# Mutating a nanobody against a Listeria DUF4176 protein

The starting design is a nanobody whose CDR loops sit across a patch of strands and loops on a DUF4176 domain-containing protein from Listeria.

Target: MNEQLNSTRINKTYLPLGSVVLLKNGQKELMIYGRKQRDTNTNEIYDYSGCLHPEGYIGKEYIIVFNHESIEKVIFEGYKNDNDKKWIEIMNKNLGNN

Starting nanobody: EVQLVESGGGLVQPGRSLTLSCAASGFPVLVTEMGWYRQAPGKQRELVAAIEFLKTTYADSVKGRFTISRDNAKNSIYLQMNSLRPEDTALYYCARLEEGDSGYTADVWGQGTQVTVSS

Backbone model:
Amino acid sequence: MNEQLNSTRINKTYLPLGSVVLLKNGQKELMIYGRKQRDTNTNEIYDYSGCLHPEGYIGKEYIIVFNHESIEKVIFEGYKNDNDKKWIEIMNKNLGNN
Amino acid sequence: EVQLVESGGGLVQPGRSLTLSCAASGFPVLVTEMGWYRQAPGKQRELVAAIEFLKTTYADSVKGRFTISRDNAKNSIYLQMNSLRPEDTALYYCARLEEGDSGYTADVWGQGTQVTVSS
């Protein structure tokens, strides 16, 4: 019972940091600079935080948090290596521990 | 569901100020072009102001008097209208814009909020 709850229900695929995406109903490209991010206004955890591409991070009032389901298109998939894979495993493990 | 809801219209005397608000739902305003239009009786709807991230654009008739702004936390845009004139009397609409070959076109509209400038 615990093994089933811990191992499979919260196994998200995360895009790499540096990925550039377009949101559903969005017109501007976003670069992903954070994953598993808490929105300070709602206290909800989101899959991603993004800033506008190419402007970059220019202040907390110019970022957007969003979930993977809000992505319409992946324009560019960022850098992936073994460290990124390990970090994704950590993020998925903590989603299941609540 | 994409939706725009305007508020803040009313009856004001010439020379006074008014702030219109537009709350958006279903999409984040930060990553879209947004604008305010107005339609006076018997006239065609005209673009008053547009905002695209940090860039703002204004109709010549309102430059220096009106300011468009955005509050990302509230997913809203605003139109600050100063030094109002009787010719500013109109139904004001919030819109989501797309830039085309010949300028802006709107694909989502709010219901409008009436501004009446009169003695």

Numbering runs sequentially along each chain, without an antibody scheme. In CDR1, V31 pairs its backbone with target Q27 and K28, while F27 meets target N25, P28 meets target I64, and L30 lies against target L52, Y62 and I63. In CDR2, E52 forms a salt bridge with target K28, and F53 and L54 both lean on target Y62. From CDR3, the L97 backbone hydrogen-bonds to target Q27.

Every structure and binding effect here comes from computation rather than measurement. Each candidate is built from and compared with the reference, the best design so far. Mutations are always in the nanobody.

## T32→N, F53→V, L54→R, E98→R

Q: This candidate and the starting design are predicted to bind about equally. True or false?

A: False; the candidate is predicted to bind better and becomes the reference. T32 simply rests against target Q27, whereas N32 hydrogen-bonds to it and to the target N25 backbone, so an amide plausibly suits this polar loop. The smaller V53 gives up target E55 and I58, R54 picks up I58, and R98 settles against target Q27. Binder E33 and N72 lose their hydrogen bonds to the target. No single mutation can take the credit.

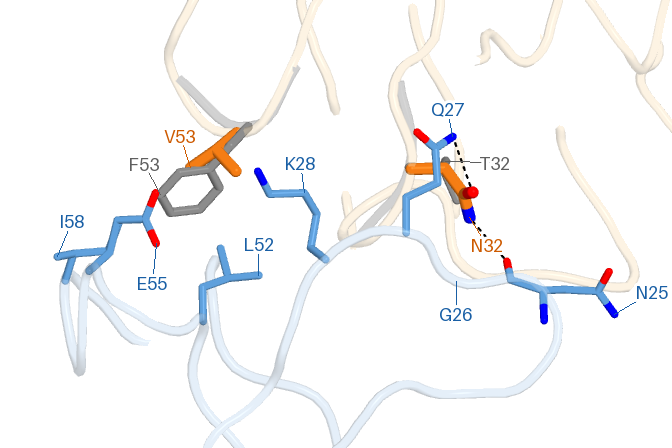
F53→V and T32→N near target N25, Q27 and L52, with old side chains gray, new ones orange and target residues blue. Each close-up shows one of several predicted models, with close polar atoms joined by dashes; some don't hold up in repeat predictions, and the text doesn't count them.

## F27→Q, L30→M, R98→H

Q: Would we regret ordering this candidate?

A: Probably; predicted binding gets worse. The candidate has no reliable placement, so its new contacts are unknown. In the reference, binder L30 lies against target L52 and Y62, and a more flexible methionine may fit there less well.

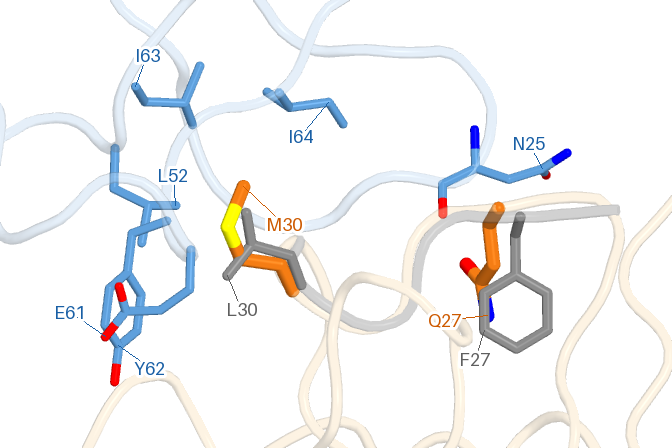
L30→M and F27→Q, with target N25, L52 and Y62.

## G26→N, F27→M, R96→F

Q: Is there any binding benefit from these mutations?

A: None; together they are a predicted liability. N26 and M27 engage target N25 more closely than their predecessors, and F96 leans on target Q27. Meanwhile N32 trades its hydrogen bond to that glutamine for one to its backbone, and V31 leaves target G26. That shift may be costly, but the contacts give no clear explanation.

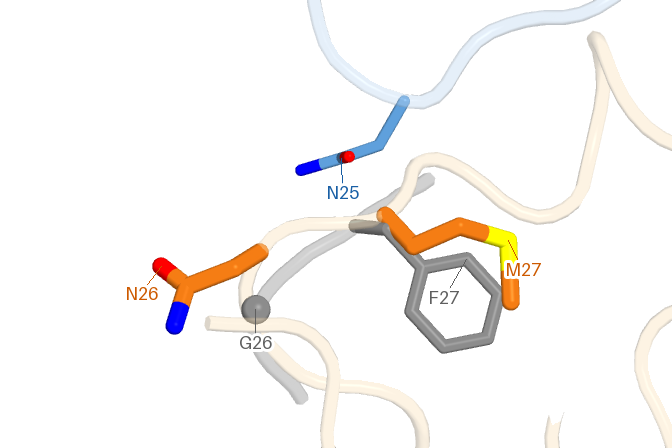
F27→M and G26→N beside target N25.

## P28→V, V31→E, N32→D, E33→T

Q: Would this be a step backward for the binder?

A: Yes, modelled binding worsens greatly, and no dependable complex emerges. Glutamate puts a charge where V31 touches the target's hydrophobic L30. Aspartate, unlike N32, ordinarily cannot donate a side-chain hydrogen bond to a backbone carbonyl. Either could unseat CDR1.

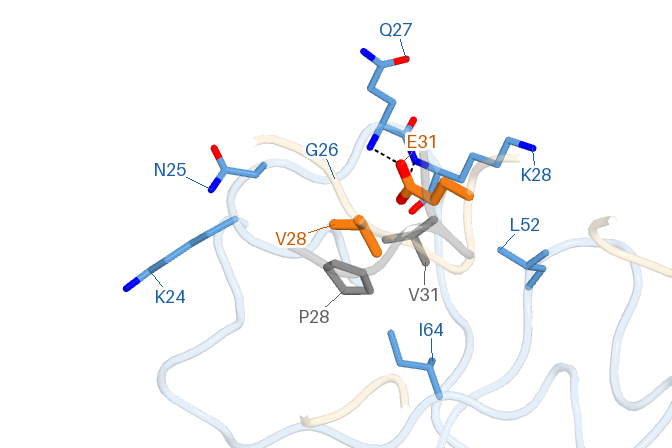
V31→E and P28→V, with target Q27, K28 and I64.

## N32→E, L97→M, R98→K

Q: How is binding affected here?

A: Very negatively, in the prediction, with the binder's position left uncertain. The CDR3 mutations are fairly conservative, and L97 bonds to target Q27 through its backbone, which methionine shares. Suspicion therefore falls on replacing the N32 amide with a longer acid, although that mutation is not isolated.

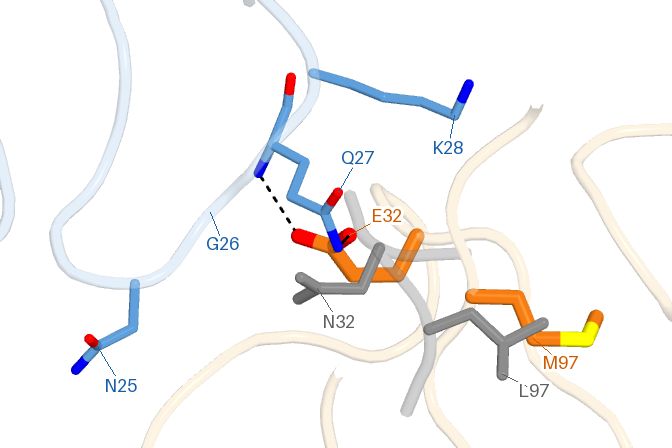
N32→E and L97→M beside target N25 through K28.

## L30→T, V31→I

Q: Does this pair help or hurt?

A: It hurts predicted binding badly, leaving no trustworthy arrangement to inspect. Threonine is shorter and more polar than leucine, so it probably covers target L52 and Y62 poorly. Isoleucine also adds bulk where the binder's backbone pairs with the target's, and the two effects cannot be separated.

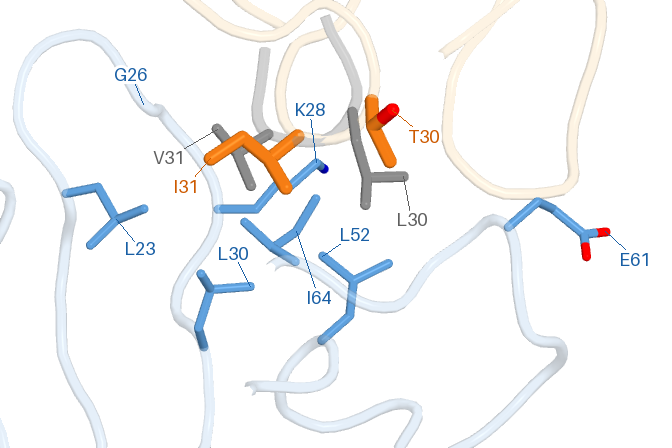
V31→I and L30→T, with target L23, L30, L52 and I64.

## E33→I

Q: The E33→I candidate and the reference are expected to bind about equally. True or false?

A: False; the candidate is expected to bind better, and I33 is carried forward. The credit belongs to this mutation, yet the contacts hardly explain it: both side chains only graze target Q27. Elsewhere V53 gains contact with target K28, while E52 loses its salt bridge and V31 leaves target G26. The effect may be indirect, through how the loops sit.

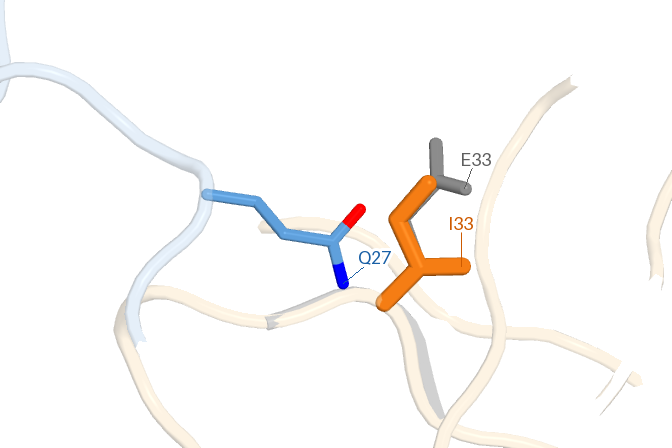
E33→I beside target Q27.

## P28→F, V31→L

Q: Is this a pair we would be sorry to have ordered?

A: No, it improves computed binding and gives us a new reference. L31 preserves the backbone pairing with target Q27 and K28, still touches target L30, and now reaches target L23 and I64. F28 keeps proline's contact with I64, which binder L30 also joins, and F27 closes on target N25. Fuller coverage of the hydrophobic strands is the likely reason.

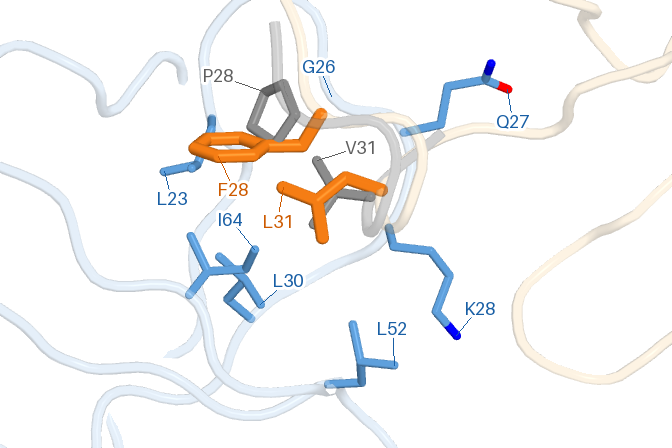
V31→L and P28→F, with target L23, K28, L30 and I64.

## L30→I, L31→D, N32→Y, E52→Q

Q: Does binding gain anything from this set?

A: Nothing; it is a severe predicted liability, and the binder cannot be placed with confidence. Aspartate brings charge to the hydrophobic patch that L31 covers, and tyrosine is probably too bulky to reproduce the hydrogen bonds of N32. E52 has no stable contact to lose, making it a weaker suspect.

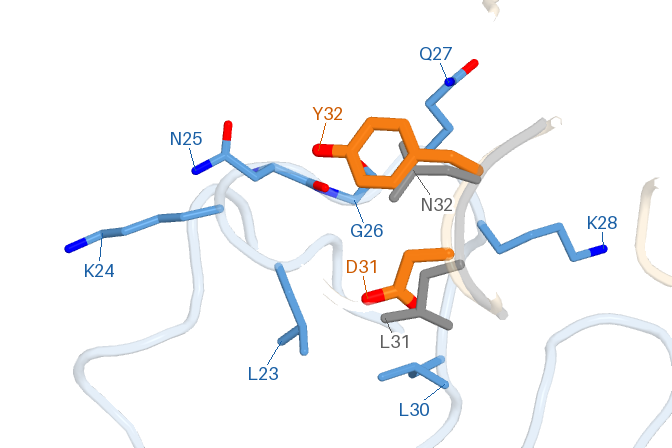
L31→D and N32→Y laid onto the reference's pose, with target L23, N25, Q27 and L30.

## G26→T, F28→L, I33→Q, R54→L

Q: Would these mutations set the binder back?

A: Yes, predicted binding worsens. R54 hydrogen-bonds to target Y62 and the I58 backbone, which leucine's side chain cannot do. L28 retains target I64 and adds target M1, and the Q33 backbone bonds to target Q27, but F27 slips from target N25. Losing the arginine's bonds or the helpful I33 could explain the result.

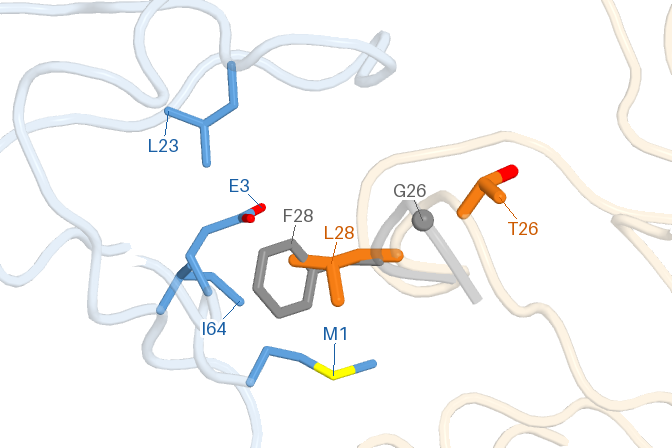
F28→L and G26→T, with target M1, L23 and I64.

## G26→P, L30→I, L31→I

Q: What happens to binding with this candidate?

A: It is predicted to weaken. I30 keeps the same partners as leucine, but I31 loses target I64 and touches target G26 instead. Branching nearer the backbone may reduce its reach across the strands. P26 makes no lasting contact and R54 lets go of target Y62, so the cause may be shared.

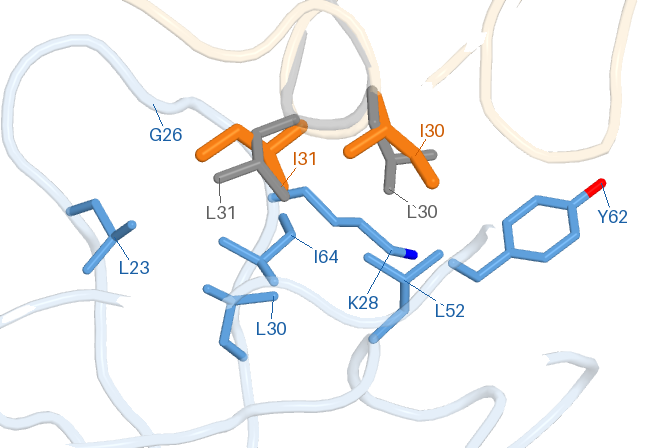
L31→I and L30→I, with target G26, L52, Y62 and I64.

## F28→I, V29→S, T105→S

Q: Do these mutations help or hurt?

A: They hurt modelled binding greatly, and no convincing pose is found. Of the replaced residues, only F28 has a steady partner, target I64. Its ring may matter, or V29 and T105 may support the loops from within; the contacts cannot settle it.

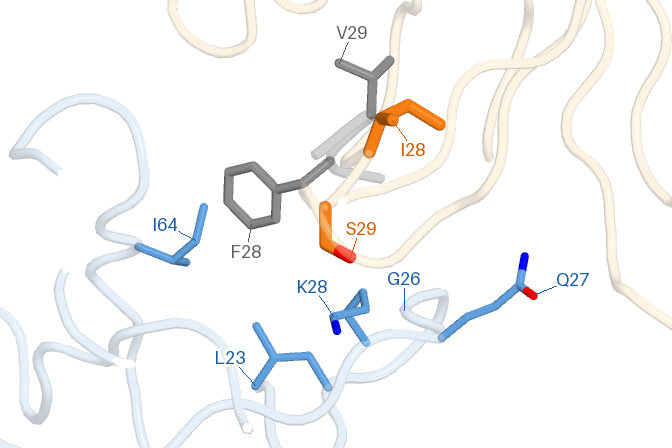
F28→I and V29→S laid onto the reference's pose, with target L23, Q27 and I64.

## F28→M, L31→W, I33→L

Q: This candidate roughly matches the reference in predicted binding. True or false?

A: False; it is predicted to bind far worse, with its placement unresolved. All the new side chains are hydrophobic, so that property alone is not enough. Tryptophan may be too large for the space L31 occupies among target L23, K28, L30 and I64.

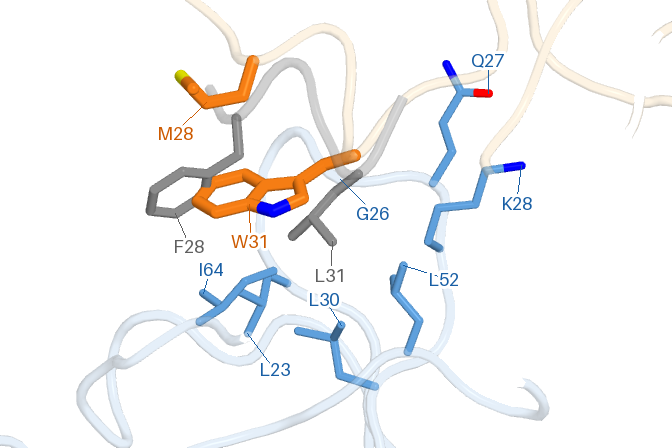
L31→W and F28→M, with target L23, K28, L30 and I64.

## E52→W, R54→K, R98→S

Q: Binding-wise, would we regret ordering this one?

A: No, predicted binding improves, and this becomes the reference. Where E52 has no consistent partner, W52 lies against target Q27 and K28, whose methylene groups plausibly suit a broad ring. K54 still touches target Y62 but lacks arginine's hydrogen bonds. S98, like R98 in the previous reference, only brushes target Q27. Tryptophan is the likeliest contributor, though it is not tested alone.

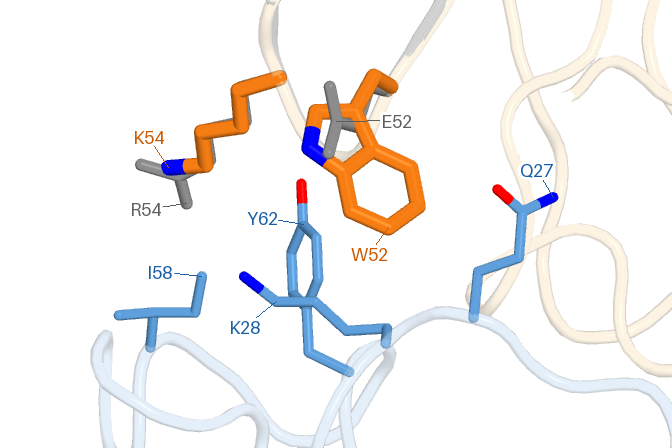
R54→K and E52→W, with target Q27, K28, I58 and Y62.

## F28→P, N32→V, W52→E, K54→L

Q: Is any benefit to be had from this combination?

A: None; it carries a large predicted penalty. P28 loses target L23 and only skims I64, V32 cannot make asparagine's side-chain hydrogen bonds, and E52 gives up tryptophan's hold on target Q27 and K28. L54 adds contact with target I58, apparently too little to compensate.

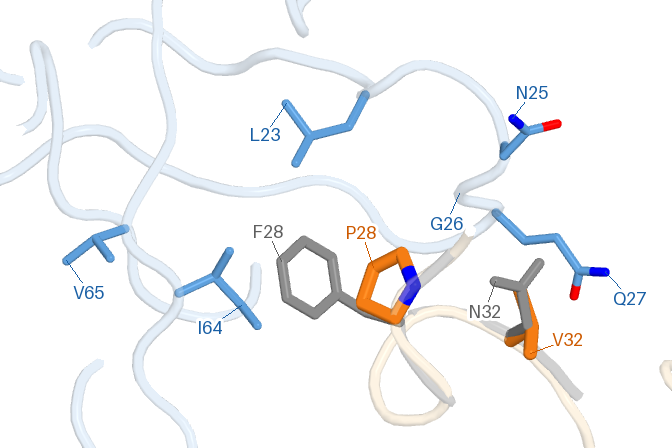
N32→V and F28→P, with target L23, N25, Q27 and I64.

## N32→V, W52→E

Q: Would this pair on its own be a step backward?

A: Yes, computed binding worsens. V32 touches target G26 and Q27 without the hydrogen bonds of N32, and E52 again finds no steady partner. A new bond from the I33 backbone to target Q27 does not make up the difference. The drop is smaller than the previous candidate's, suggesting that F28→P and K54→L together do further harm there.

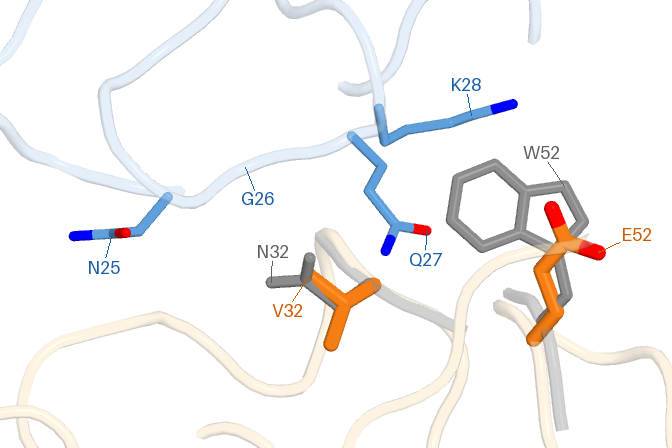
N32→V and W52→E beside target N25 through K28.

## F27→W, F28→Y, N32→G

Q: How does binding respond to these mutations?

A: It is predicted to fall sharply. Glycine removes the amide that bonds to target N25 and Q27, Y28 keeps target I64 but loses L23, and W27 scarcely reaches target N25. L31 also parts from target I64. CDR1 seems to loosen from the polar loop and the hydrophobic strands at once.

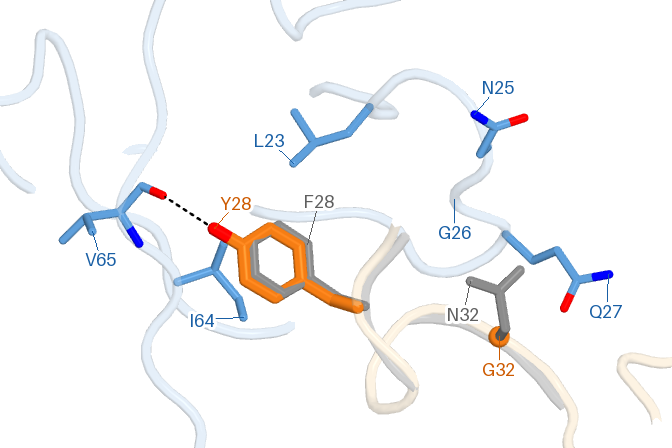
F28→Y and N32→G, with target L23, N25, Q27 and I64.

## What this target wants from a binder

The best design overall is the candidate that introduces E52→W, R54→K and R98→S. It also inherits P28→F, V31→L, T32→N, E33→I and F53→V. It is predicted to bind far better than the start, with a confidently modelled interface.

Final nanobody: EVQLVESGGGLVQPGRSLTLSCAASGFFVLLNIMGWYRQAPGKQRELVAAIWVKKTTYADSVKGRFTISRDNAKNSIYLQMNSLRPEDTALYYCARLSEGDSGYTADVWGQGTQVTVSS

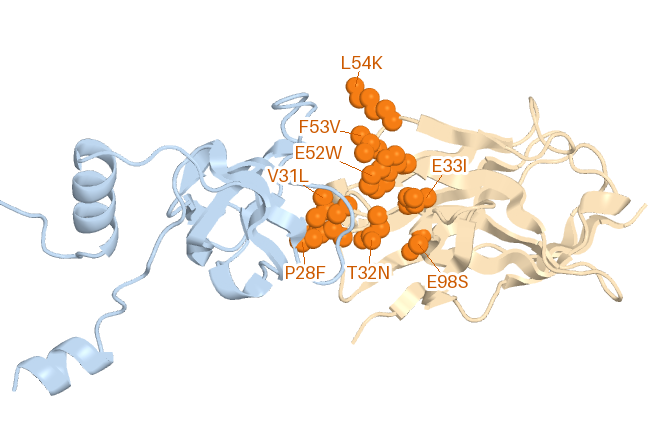
The whole final complex, with the target pale blue, the binder pale orange and side chains that differ from the start as orange spheres.

The predictions favor a CDR1 that covers the target's hydrophobic strand residues L23, L30, L52 and I64, using phenylalanine at binder position 28 and leucines at 30 and 31. Along the target's polar loop they favor hydrogen bonds: the L31 backbone pairs with target Q27 and K28, the small N32 amide links target N25 and Q27, and the L97 backbone also holds Q27.

Around that core, the favored design has aromatic rings at 27 against target N25 and at 52 against target Q27 and K28. It keeps a compact valine at 53, lysine at 54 beside target Y62, and isoleucine at 33, whose benefit appears indirect. The starting salt bridge to target K28 seems dispensable.

The predictions disfavor candidates with an acid, isoleucine or tryptophan at binder position 31, and every tested candidate that replaces binder F28, L30 or N32. Because those mutations come in groups, these preferences are inferences, but they point toward well-fitted hydrophobic side chains over the strands and preserved hydrogen bonds along the loop.